Target, an Activator of Hsp90 ATPase homologue 1/2-like C-terminal domain-containing protein from an unclassified Limnohabitans: MATHPKSNVIAINRIYDAPLQAVWEAWATPEQISQWWGPRGFTLTVHDRDLRSGGHWHYTMHGPDGTDYENTTQYLDVVPMERLVYDHGGHKDRPPLFRVTVQFNELQGLTEMTMEMAFASAEIAHEMKGHIRQAGGETTWDRLGEFLVKKTTGQDIF

Starting binder, a nanobody (VHH), numbered sequentially rather than by an antibody scheme: EVQLVESGGGLVQPGGSLRLSCAASDYTFSPLVMGWYRQAPGKGREFVAAISLGGITKYADSVKGRFTISRDNSKNTVYLQMNSLRAEDTAVYYCAADVYVFSWKYYWGQGTQVTVSS

In silico complex, binder last:
């Protein structure tokens, strides 16, 4: 079931009730991203991070069953407050699984975050979408929203 | 649980060629990564090559230019074309498949012997 016209693209859109700078900081600050990155039920240990074009991010995800998943992200393009492009799922002995383009746009005090992954065919995109769902990957963006609520609500508490 | 069946190993002279195959079964979605490792006697298992579902490849430096990995997603079969074989390529070759998006963790085949000798 290919979708028109971007059937070879997986796209995710979220609108967060947080200023653009707060959303960017949630991605960019090691202490912040480690609080929300990954499917629900996972925790994170950051080993090394160099958030710049050509940089990398080496981390371990700790699954709810006690299994550890080591991962390296390769940053291709880092434009503060605007865009990230990275290769996800690589390791020294593993090719990257897909390239993600993340864009951040201000929307009247809110932030629109769009994510796209392009593939060679609709069939490959469909298979990859199944893997991401099976892994619970979509819940990652719900966790970001929850983190942003804590971050911005804490600023308003008297 | 993913099952992997290798074939294509054998005895070949230096400079010769072999093609390994590995078919994956018992999966919900095609494996994210399929690849090959090898283990020579008295050594640890070492990476040879891998290919993602989207066709992105990675090779060990020792095999670049001589080995080509490919996959047929309709059959969930990975191939390793091994050309210009050397004595140092002698090993048991293990097929590997990975189904995890956020980390890598391979399921393994039982291995197929490749022997390069004059």
């Amino acid at each position: 079931m290919a979708t028109h016209p971007k059937s070879n693209v997986i796209a995710i859109n979220r609108i967060y009730d947080a200023p653009l700078q707060a959303v960017w900081e949630a991605w960019a600050t090691p202490e912040q991203i480690s609080q929300w990155w990954g499917p629900r039920g996972f925790t994170l240990t950051v080993h090394d991070r160099d958030l710049r074009s050509g940089g990398h991010w080496h981390y371990t995800m700790h699954g709810p069953d006690g299994t550890d998943y080591e991962n390296t992200t390769q940053y291709l393009d880092v434009v503060p407050m605007e865009r990230l492009v990275y290769d996800h799922g690589g390791h020294k002995d593993r090719p990257p699984l897909f390239r993600v383009t993340v864009q951040f746009n201000e929307l009247q005090g809110l932030t629109e975050m769009t994510m796209e992954m392009a593939f060679a065919s609709a069939e490959i995109a469909h298979e990859m979408k199944g893997h991401i769902r099976q892994a619970g990957g979509e819940t990652t963006w719900d966790r970001l929203g929850e983190f942003l609520v804590k971050k911005t609500t804490g600023q308003d508490i008297f | 649980e993913v099952q992997l069946v290798e074939s294509g190993g054998g005895l070949v002279q230096p400079g010769g060629s072999l093609r390994l195959s590995c078919a994956a079964s018992d999966y919900t979605f095609s494996p994210l990564v399929m690849g090959w490792y090898r283990q020579a006697p008295g050594k640890g298992r070492e990476f040879v090559a891998a290919i993602s579902l989207g066709g992105i490849t990675k090779y060990a430096d020792s095999v670049k230019g001589r080995f080509t990995i490919s996959r047929d997603n309709s059959k969930n079969t990975v191939y390793l074309q091994m050309n210009s074989l050397r004595a140092e390529d002698t090993a048991v070759y293990y097929c590997a498949a990975d189904v995890y998006v956020f980390s890598w963790k391979y399921y393994w085949g039982q291995g197929t012997q490749v022997t390069v000798s004059s």

The site on the target combined a helical stretch from Ile124 to Thr140, strand residues including Tyr69, Asn71 and His88, and loops around Pro39 and from Gly89 to Pro96. The binder's CDR1 lay against the helical part, CDR2 covered target Pro95, and CDR3 reached between the helices and strands. All complexes described here were modelled, so the binding outcomes are predictions, not measurements. Each mutant was made from the parent, the best design up to that point, and compared with it.

The binder mutant p.Thr28Ser + p.Leu32Gly + p.Tyr100Phe was predicted to impair binding severely, and no reliable pose emerged. In the parent, Leu32 in CDR1 rested on target Leu97, Met128 and His131, while Thr28 only grazed the target and Tyr100 in CDR3 lay against target Tyr69. Removing the leucine side chain may have emptied a hydrophobic contact, though the substitutions could not be separated.

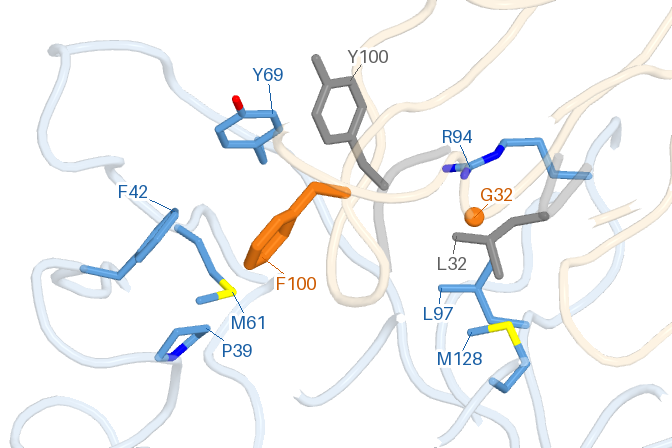
Binder p.Tyr100Phe and p.Leu32Gly near target Tyr69, Arg94, Leu97 and Met128, with old side chains gray, new ones orange and target residues blue. In every panel, a dashed line is a polar contact in that particular model; the description keeps to bonds found in a majority of the models.

With p.Phe29Tyr + p.Leu32Trp + p.Tyr100Phe, the modelled interaction became far weaker, again without a trustworthy pose. Tryptophan may have been too bulky for the space Leu32 filled, and tyrosine added a hydroxyl to a ring that had lain on target Gly130 and His131. Since p.Tyr100Phe was common to both mutants, it was also a suspect.

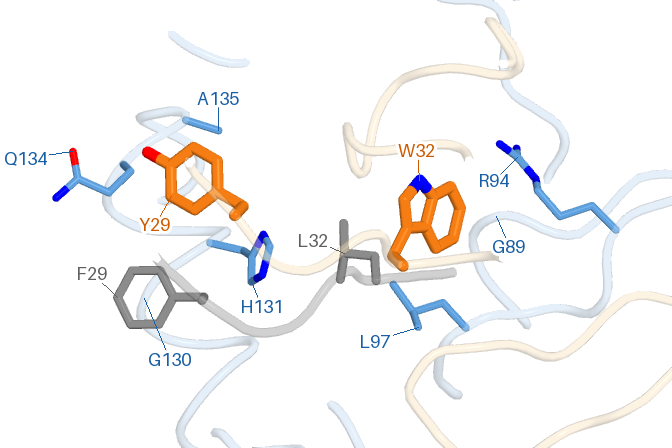
Binder p.Leu32Trp and p.Phe29Tyr near target Leu97, Gly130, His131 and Gln134.

The pair p.Tyr100His + p.Phe102Trp was predicted to improve binding and became the parent. At CDR3 position 102, tryptophan kept phenylalanine's contacts with target Pro39, His88, Ala135 and Gly137 and its backbone hydrogen bond to Asn71, and also reached Met61. His100 gave up tyrosine's contacts and only brushed the target. Better filling of the pocket by the indole seemed the likelier source of the gain.

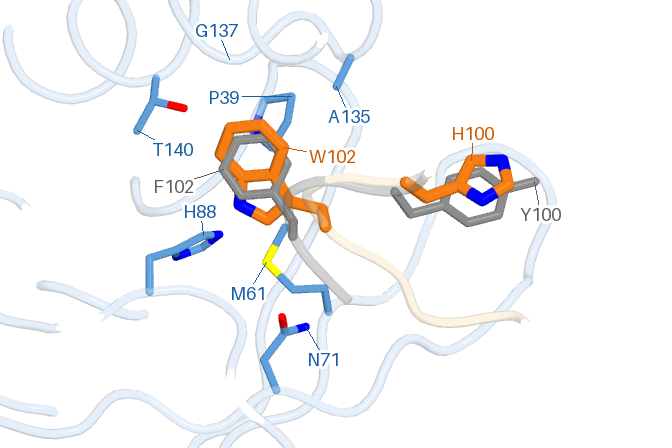
Binder p.Phe102Trp and p.Tyr100His with target Pro39, Met61, Asn71, His88 and Ala135.

The modelled interaction weakened with p.Lys58Glu + p.Trp104Leu. Lys58 in CDR2 had hydrogen-bonded to the backbone of target His91 and Lys92, whereas glutamate, which cannot donate to backbone carbonyls, only touched Pro95. Leu104 in CDR3 kept tryptophan's packing on target Glu70, His91 and Arg94 but lost its hydrogen bond to the Glu70 backbone.

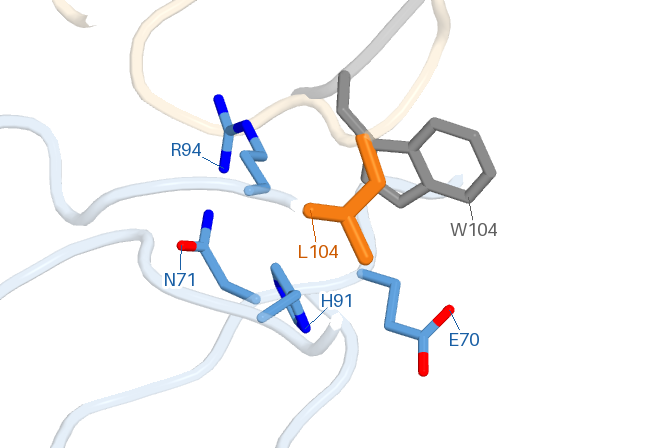
Binder p.Trp104Leu beside target Glu70, Asn71, His91 and Arg94.

A large predicted loss of binding followed p.Gly54His + p.Trp102Ile. His54 in CDR2 found new contacts with target Phe119 and Ala120. Ile102 kept target Pro39 and picked up Phe42, but let go of Met61, His88, Ala135 and Gly137, suggesting that a short, branched side chain could not span the pocket.

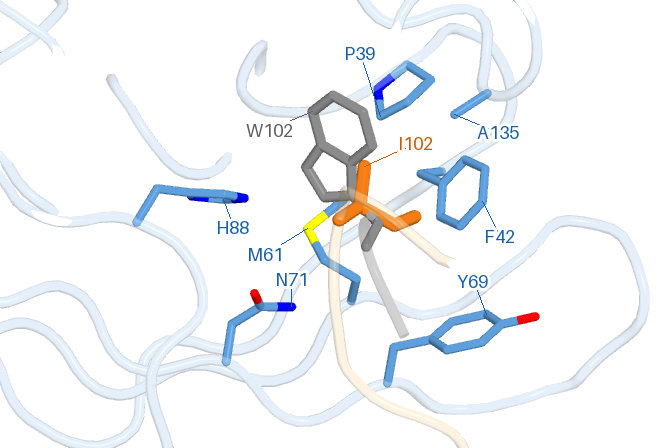
Binder p.Trp102Ile among target Pro39, Phe42, Met61, His88 and Ala135.

The mutant p.Ser30Thr + p.Ser103Lys was predicted to impair binding. Thr30 in CDR1 retained the backbone hydrogen bonds to target Glu127 and His131, but merely packed against Glu127 where the serine hydroxyl had bonded to it. Lys103 in CDR3 stayed on target Tyr69 and lost the backbone hydrogen bond to Arg94, a positively charged neighbour that may have suited lysine poorly.

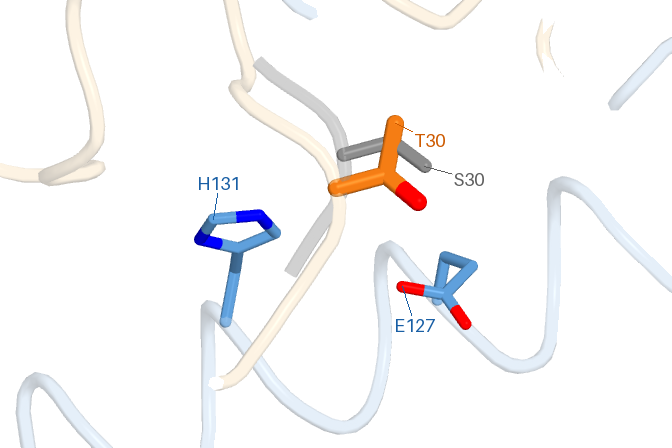
Binder p.Ser30Thr next to target Glu127 and His131.

For p.Phe29Thr + p.Leu53Trp, the modelled interaction was much weaker. Thr29 made only glancing contacts in place of phenylalanine's packing on target Glu127, Gly130 and His131. In CDR2, Trp53 lay on target Ile124 and Glu127 rather than Glu127 and Met128, perhaps because the indole could not settle where leucine had.

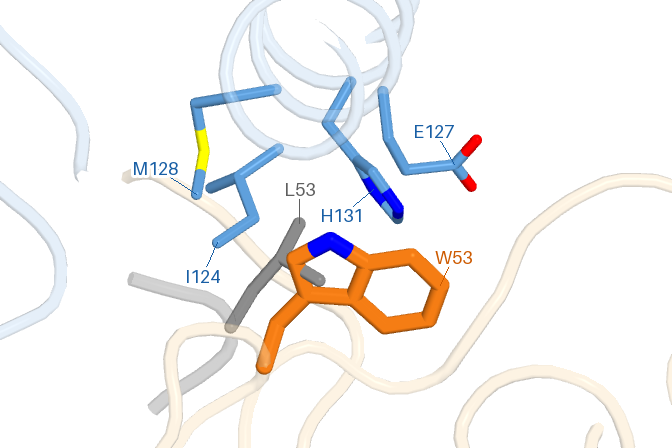
Binder p.Leu53Trp against target Ile124, Glu127, Met128 and His131.

Combining p.Asp98Asn + p.Trp104Leu strengthened the modelled interaction, and both were carried forward. Asn98 in CDR3 traded the salt bridge with target Arg94 for a hydrogen bond and packing. Leu104 now made main-chain hydrogen bonds with target Glu70 and Arg94, and binder Val101 gained one to target Asn71, as though the loop had seated more closely. The same leucine had accompanied a predicted loss alongside p.Lys58Glu, so the partner substitution evidently mattered.

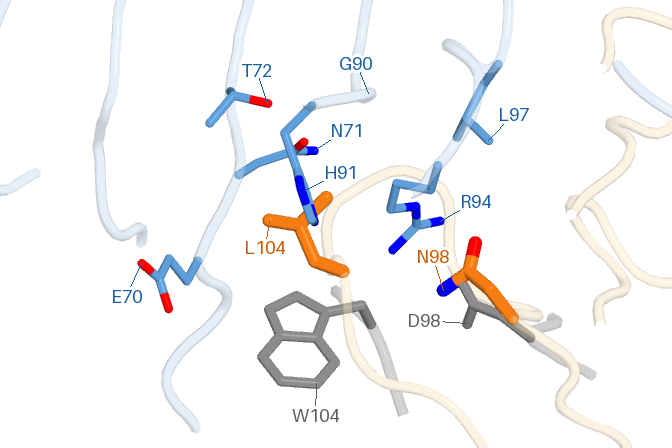
Binder p.Trp104Leu and p.Asp98Asn with target Glu70, Asn71, His91 and Arg94.

Binding was predicted to suffer with p.Ser30Thr + p.Leu32Val. Thr30 lost the backbone hydrogen bond to target Glu127, and Val32, a carbon shorter than leucine, kept Leu97 and His131 but no longer reached Met128. Both changes plausibly loosened CDR1 on the helix.

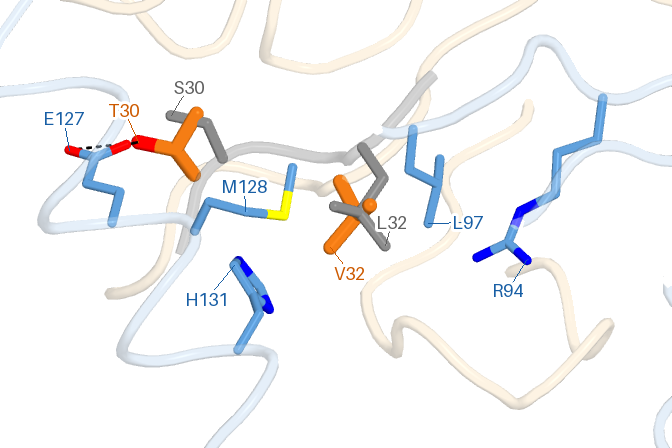
Binder p.Leu32Val and p.Ser30Thr facing target Leu97, Glu127, Met128 and His131.

The mutant p.Leu53Tyr + p.Val101Arg was predicted to impair binding greatly and could not be placed with confidence. Val101 had nestled against target Leu97, His131 and Ile132, a largely nonpolar recess likely to resist a long, charged arginine. Leu53 had only skimmed the helix in this parent, but the larger tyrosine may have contributed too.

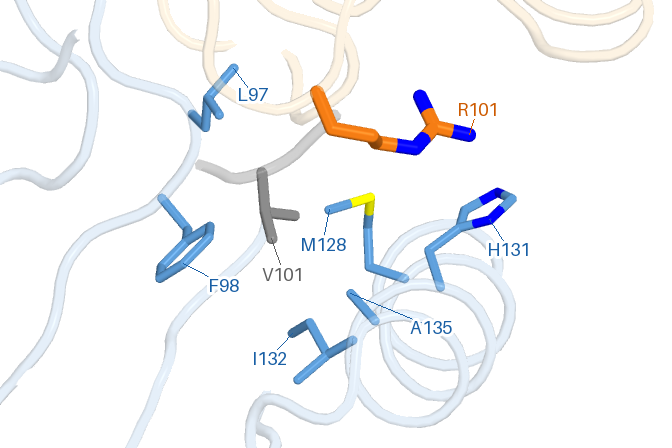
Binder p.Val101Arg near target Leu97, Phe98, Met128, His131 and Ile132.

With p.Tyr27Arg + p.Ala50Tyr, the modelled interaction weakened sharply and the pose became uncertain. Tyr27 in CDR1 had made little contact with the target, as had Ala50 in CDR2. The alanine, however, faced the target loop from Asp93 to Pro95, where there may have been no room for a ring.

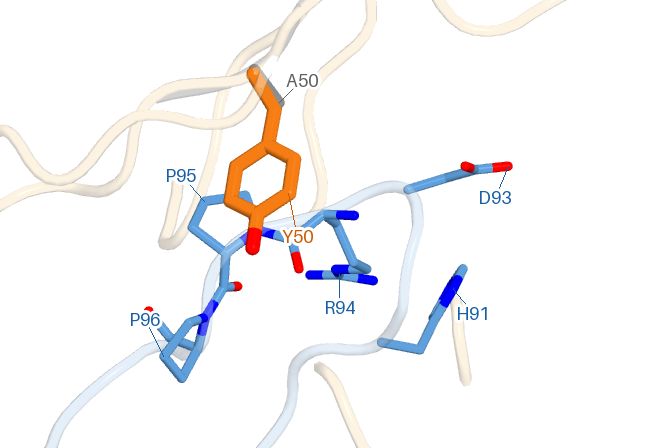
Binder p.Ala50Tyr, laid onto the parent's pose, beside target Asp93, Arg94 and Pro95.

The triple substitution p.Leu53Met + p.Val101Tyr + p.Leu104Phe was predicted to impair binding. Met53 packed on target Glu127 and Met128, Tyr101 exchanged Leu97 for His88, Phe98 and Ala135, and Phe104 added Thr72 and His91. Binder Asn98 stopped packing on target Arg94, but the contacts, broader overall, did not explain the result.

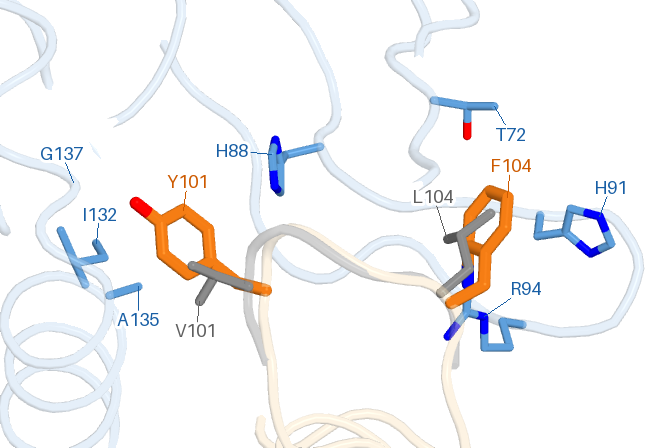
Binder p.Val101Tyr and p.Leu104Phe among target Thr72, His88, His91, Ile132 and Ala135.

The modelled interaction grew stronger with p.Phe29Gly + p.Gly54Asp + p.Ile56Val, which became the parent. Gly29 abandoned the ring's packing on the helix, and Val56 in CDR2 kept target Pro95 but not Pro96. Asp54 packed on target Phe119 and Ile124 and hydrogen-bonded to the Ala120 backbone, a reasonable use of a short carboxylate and a possible source of the gain. Phe29 proved dispensable here, which cast some suspicion on p.Leu53Trp for the earlier predicted loss with p.Phe29Thr.

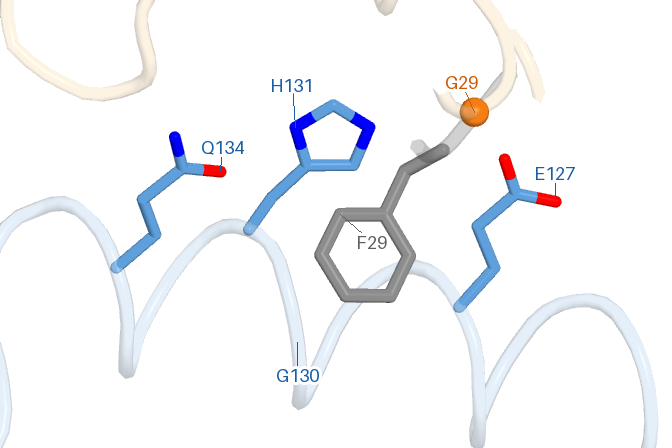
Binder p.Phe29Gly opposite target Glu127, Gly130, His131 and Gln134.

Predicted binding declined with p.Leu53Ile + p.Trp102Phe. Ile53 only grazed the helix, where leucine had packed on target Glu127. In this parent, Trp102 also reached target Trp37, Gly38 and Tyr69 and hydrogen-bonded to the Ala135 backbone. Phenylalanine, smaller and lacking the indole NH, lost all of these, which reinforced the case for tryptophan.

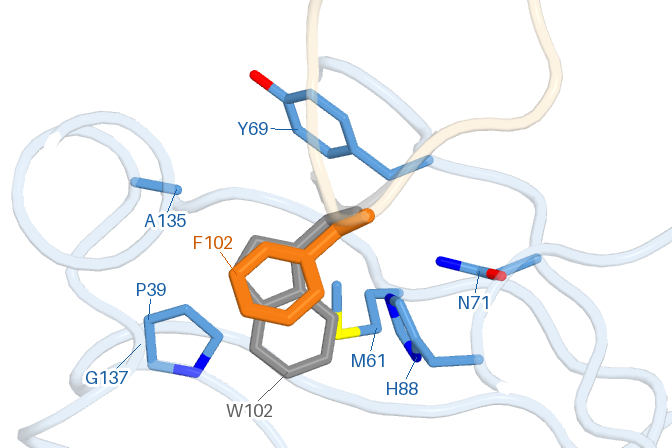
Binder p.Trp102Phe surrounded by target Pro39, Met61, Tyr69, His88 and Ala135.

The mutant p.Leu32Ile + p.Asp54Gly + p.Leu104Ser made the modelled interaction far weaker. Ile32, like valine, missed target Met128, and Gly54 gave up the hold on Phe119 and Ala120. Ser104 still bonded to the target Glu70 backbone but lost leucine's packing on Asn71, Gly89, His91 and Arg94. With every CDR shedding contacts, no single substitution could be blamed.

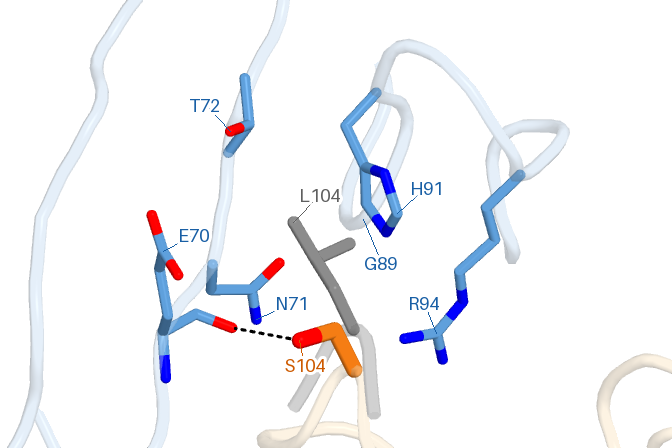
Binder p.Leu104Ser near target Glu70, Asn71, Gly89, His91 and Arg94.

The pair p.Ala50Val + p.Tyr106Gln was predicted to impair binding heavily. Val50 still touched target Pro95, but nearby binder Val33 no longer did, hinting at crowding, as with tyrosine at position 50. In CDR3, Gln106 made no lasting contact, whereas the tyrosine had lain against target Arg94, a favorable pairing of ring and cation.

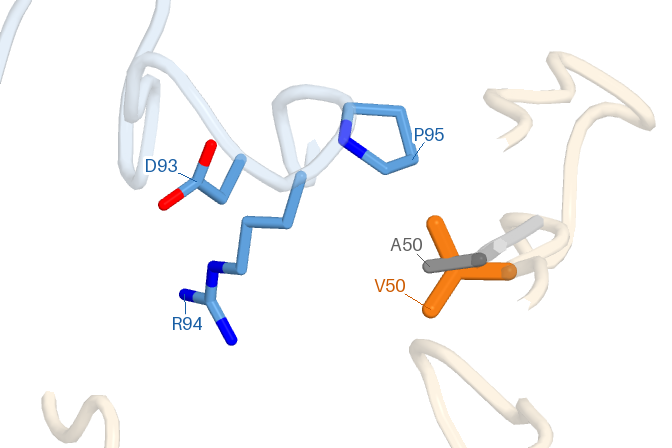
Binder p.Ala50Val next to target Asp93, Arg94 and Pro95.

The best design overall carried p.Phe29Gly + p.Gly54Asp + p.Ile56Val + p.Asp98Asn + p.Tyr100His + p.Phe102Trp + p.Trp104Leu. It had a confidently modelled interface and was predicted to bind far better than the starting nanobody.

Its sequence was: EVQLVESGGGLVQPGGSLRLSCAASDYTGSPLVMGWYRQAPGKGREFVAAISLDGVTKYADSVKGRFTISRDNSKNTVYLQMNSLRAEDTAVYYCAANVHVWSLKYYWGQGTQVTVSS

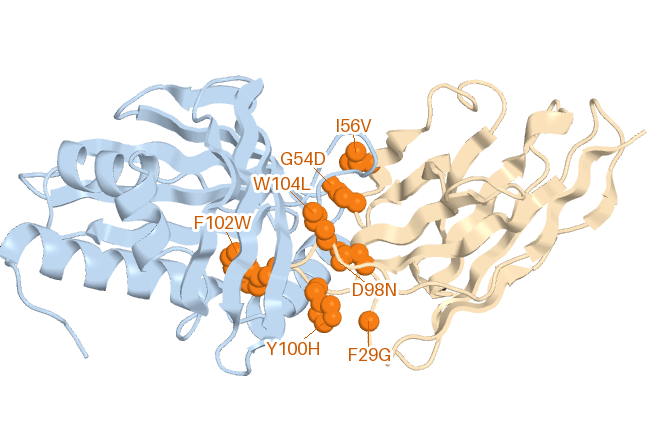
The whole final complex, with the target pale blue, the binder pale orange and side chains that differ from the start as orange spheres.

Because substitutions always came in groups, the preferences at individual positions remained inferences. The predictions most consistently favored tryptophan at binder position 102, filling the target pocket around Pro39, Met61, His88 and Ala135. Beside it, they favored a compact, nonpolar Val101 against target Phe98, His131 and Ile132, and a medium-sized hydrophobic Leu104, with the CDR3 main chain bonded to target Glu70, Asn71, His88 and Arg94. Target Arg94 was well served by a neutral, polar Asn98 and an aromatic Tyr106 on the binder.

Along the target helix, the predictions favored binder Ser30 for hydrogen bonding to Glu127, Leu32 for its reach to Met128, and Leu53, with Asp54 engaging the target's Ala120 backbone. At the target loop from His91 to Pro95, they favored a small Ala50 and a hydrogen-bond-donating Lys58. Binder positions 29 and 100 needed little direct contact. The changes to avoid, on these predictions, were smaller side chains at 102, beta-branching at 30, 32 or 53, added bulk at 50, 53 or 101, a positive charge at 101 or 103, a negative charge at 58, and a small polar residue at 104.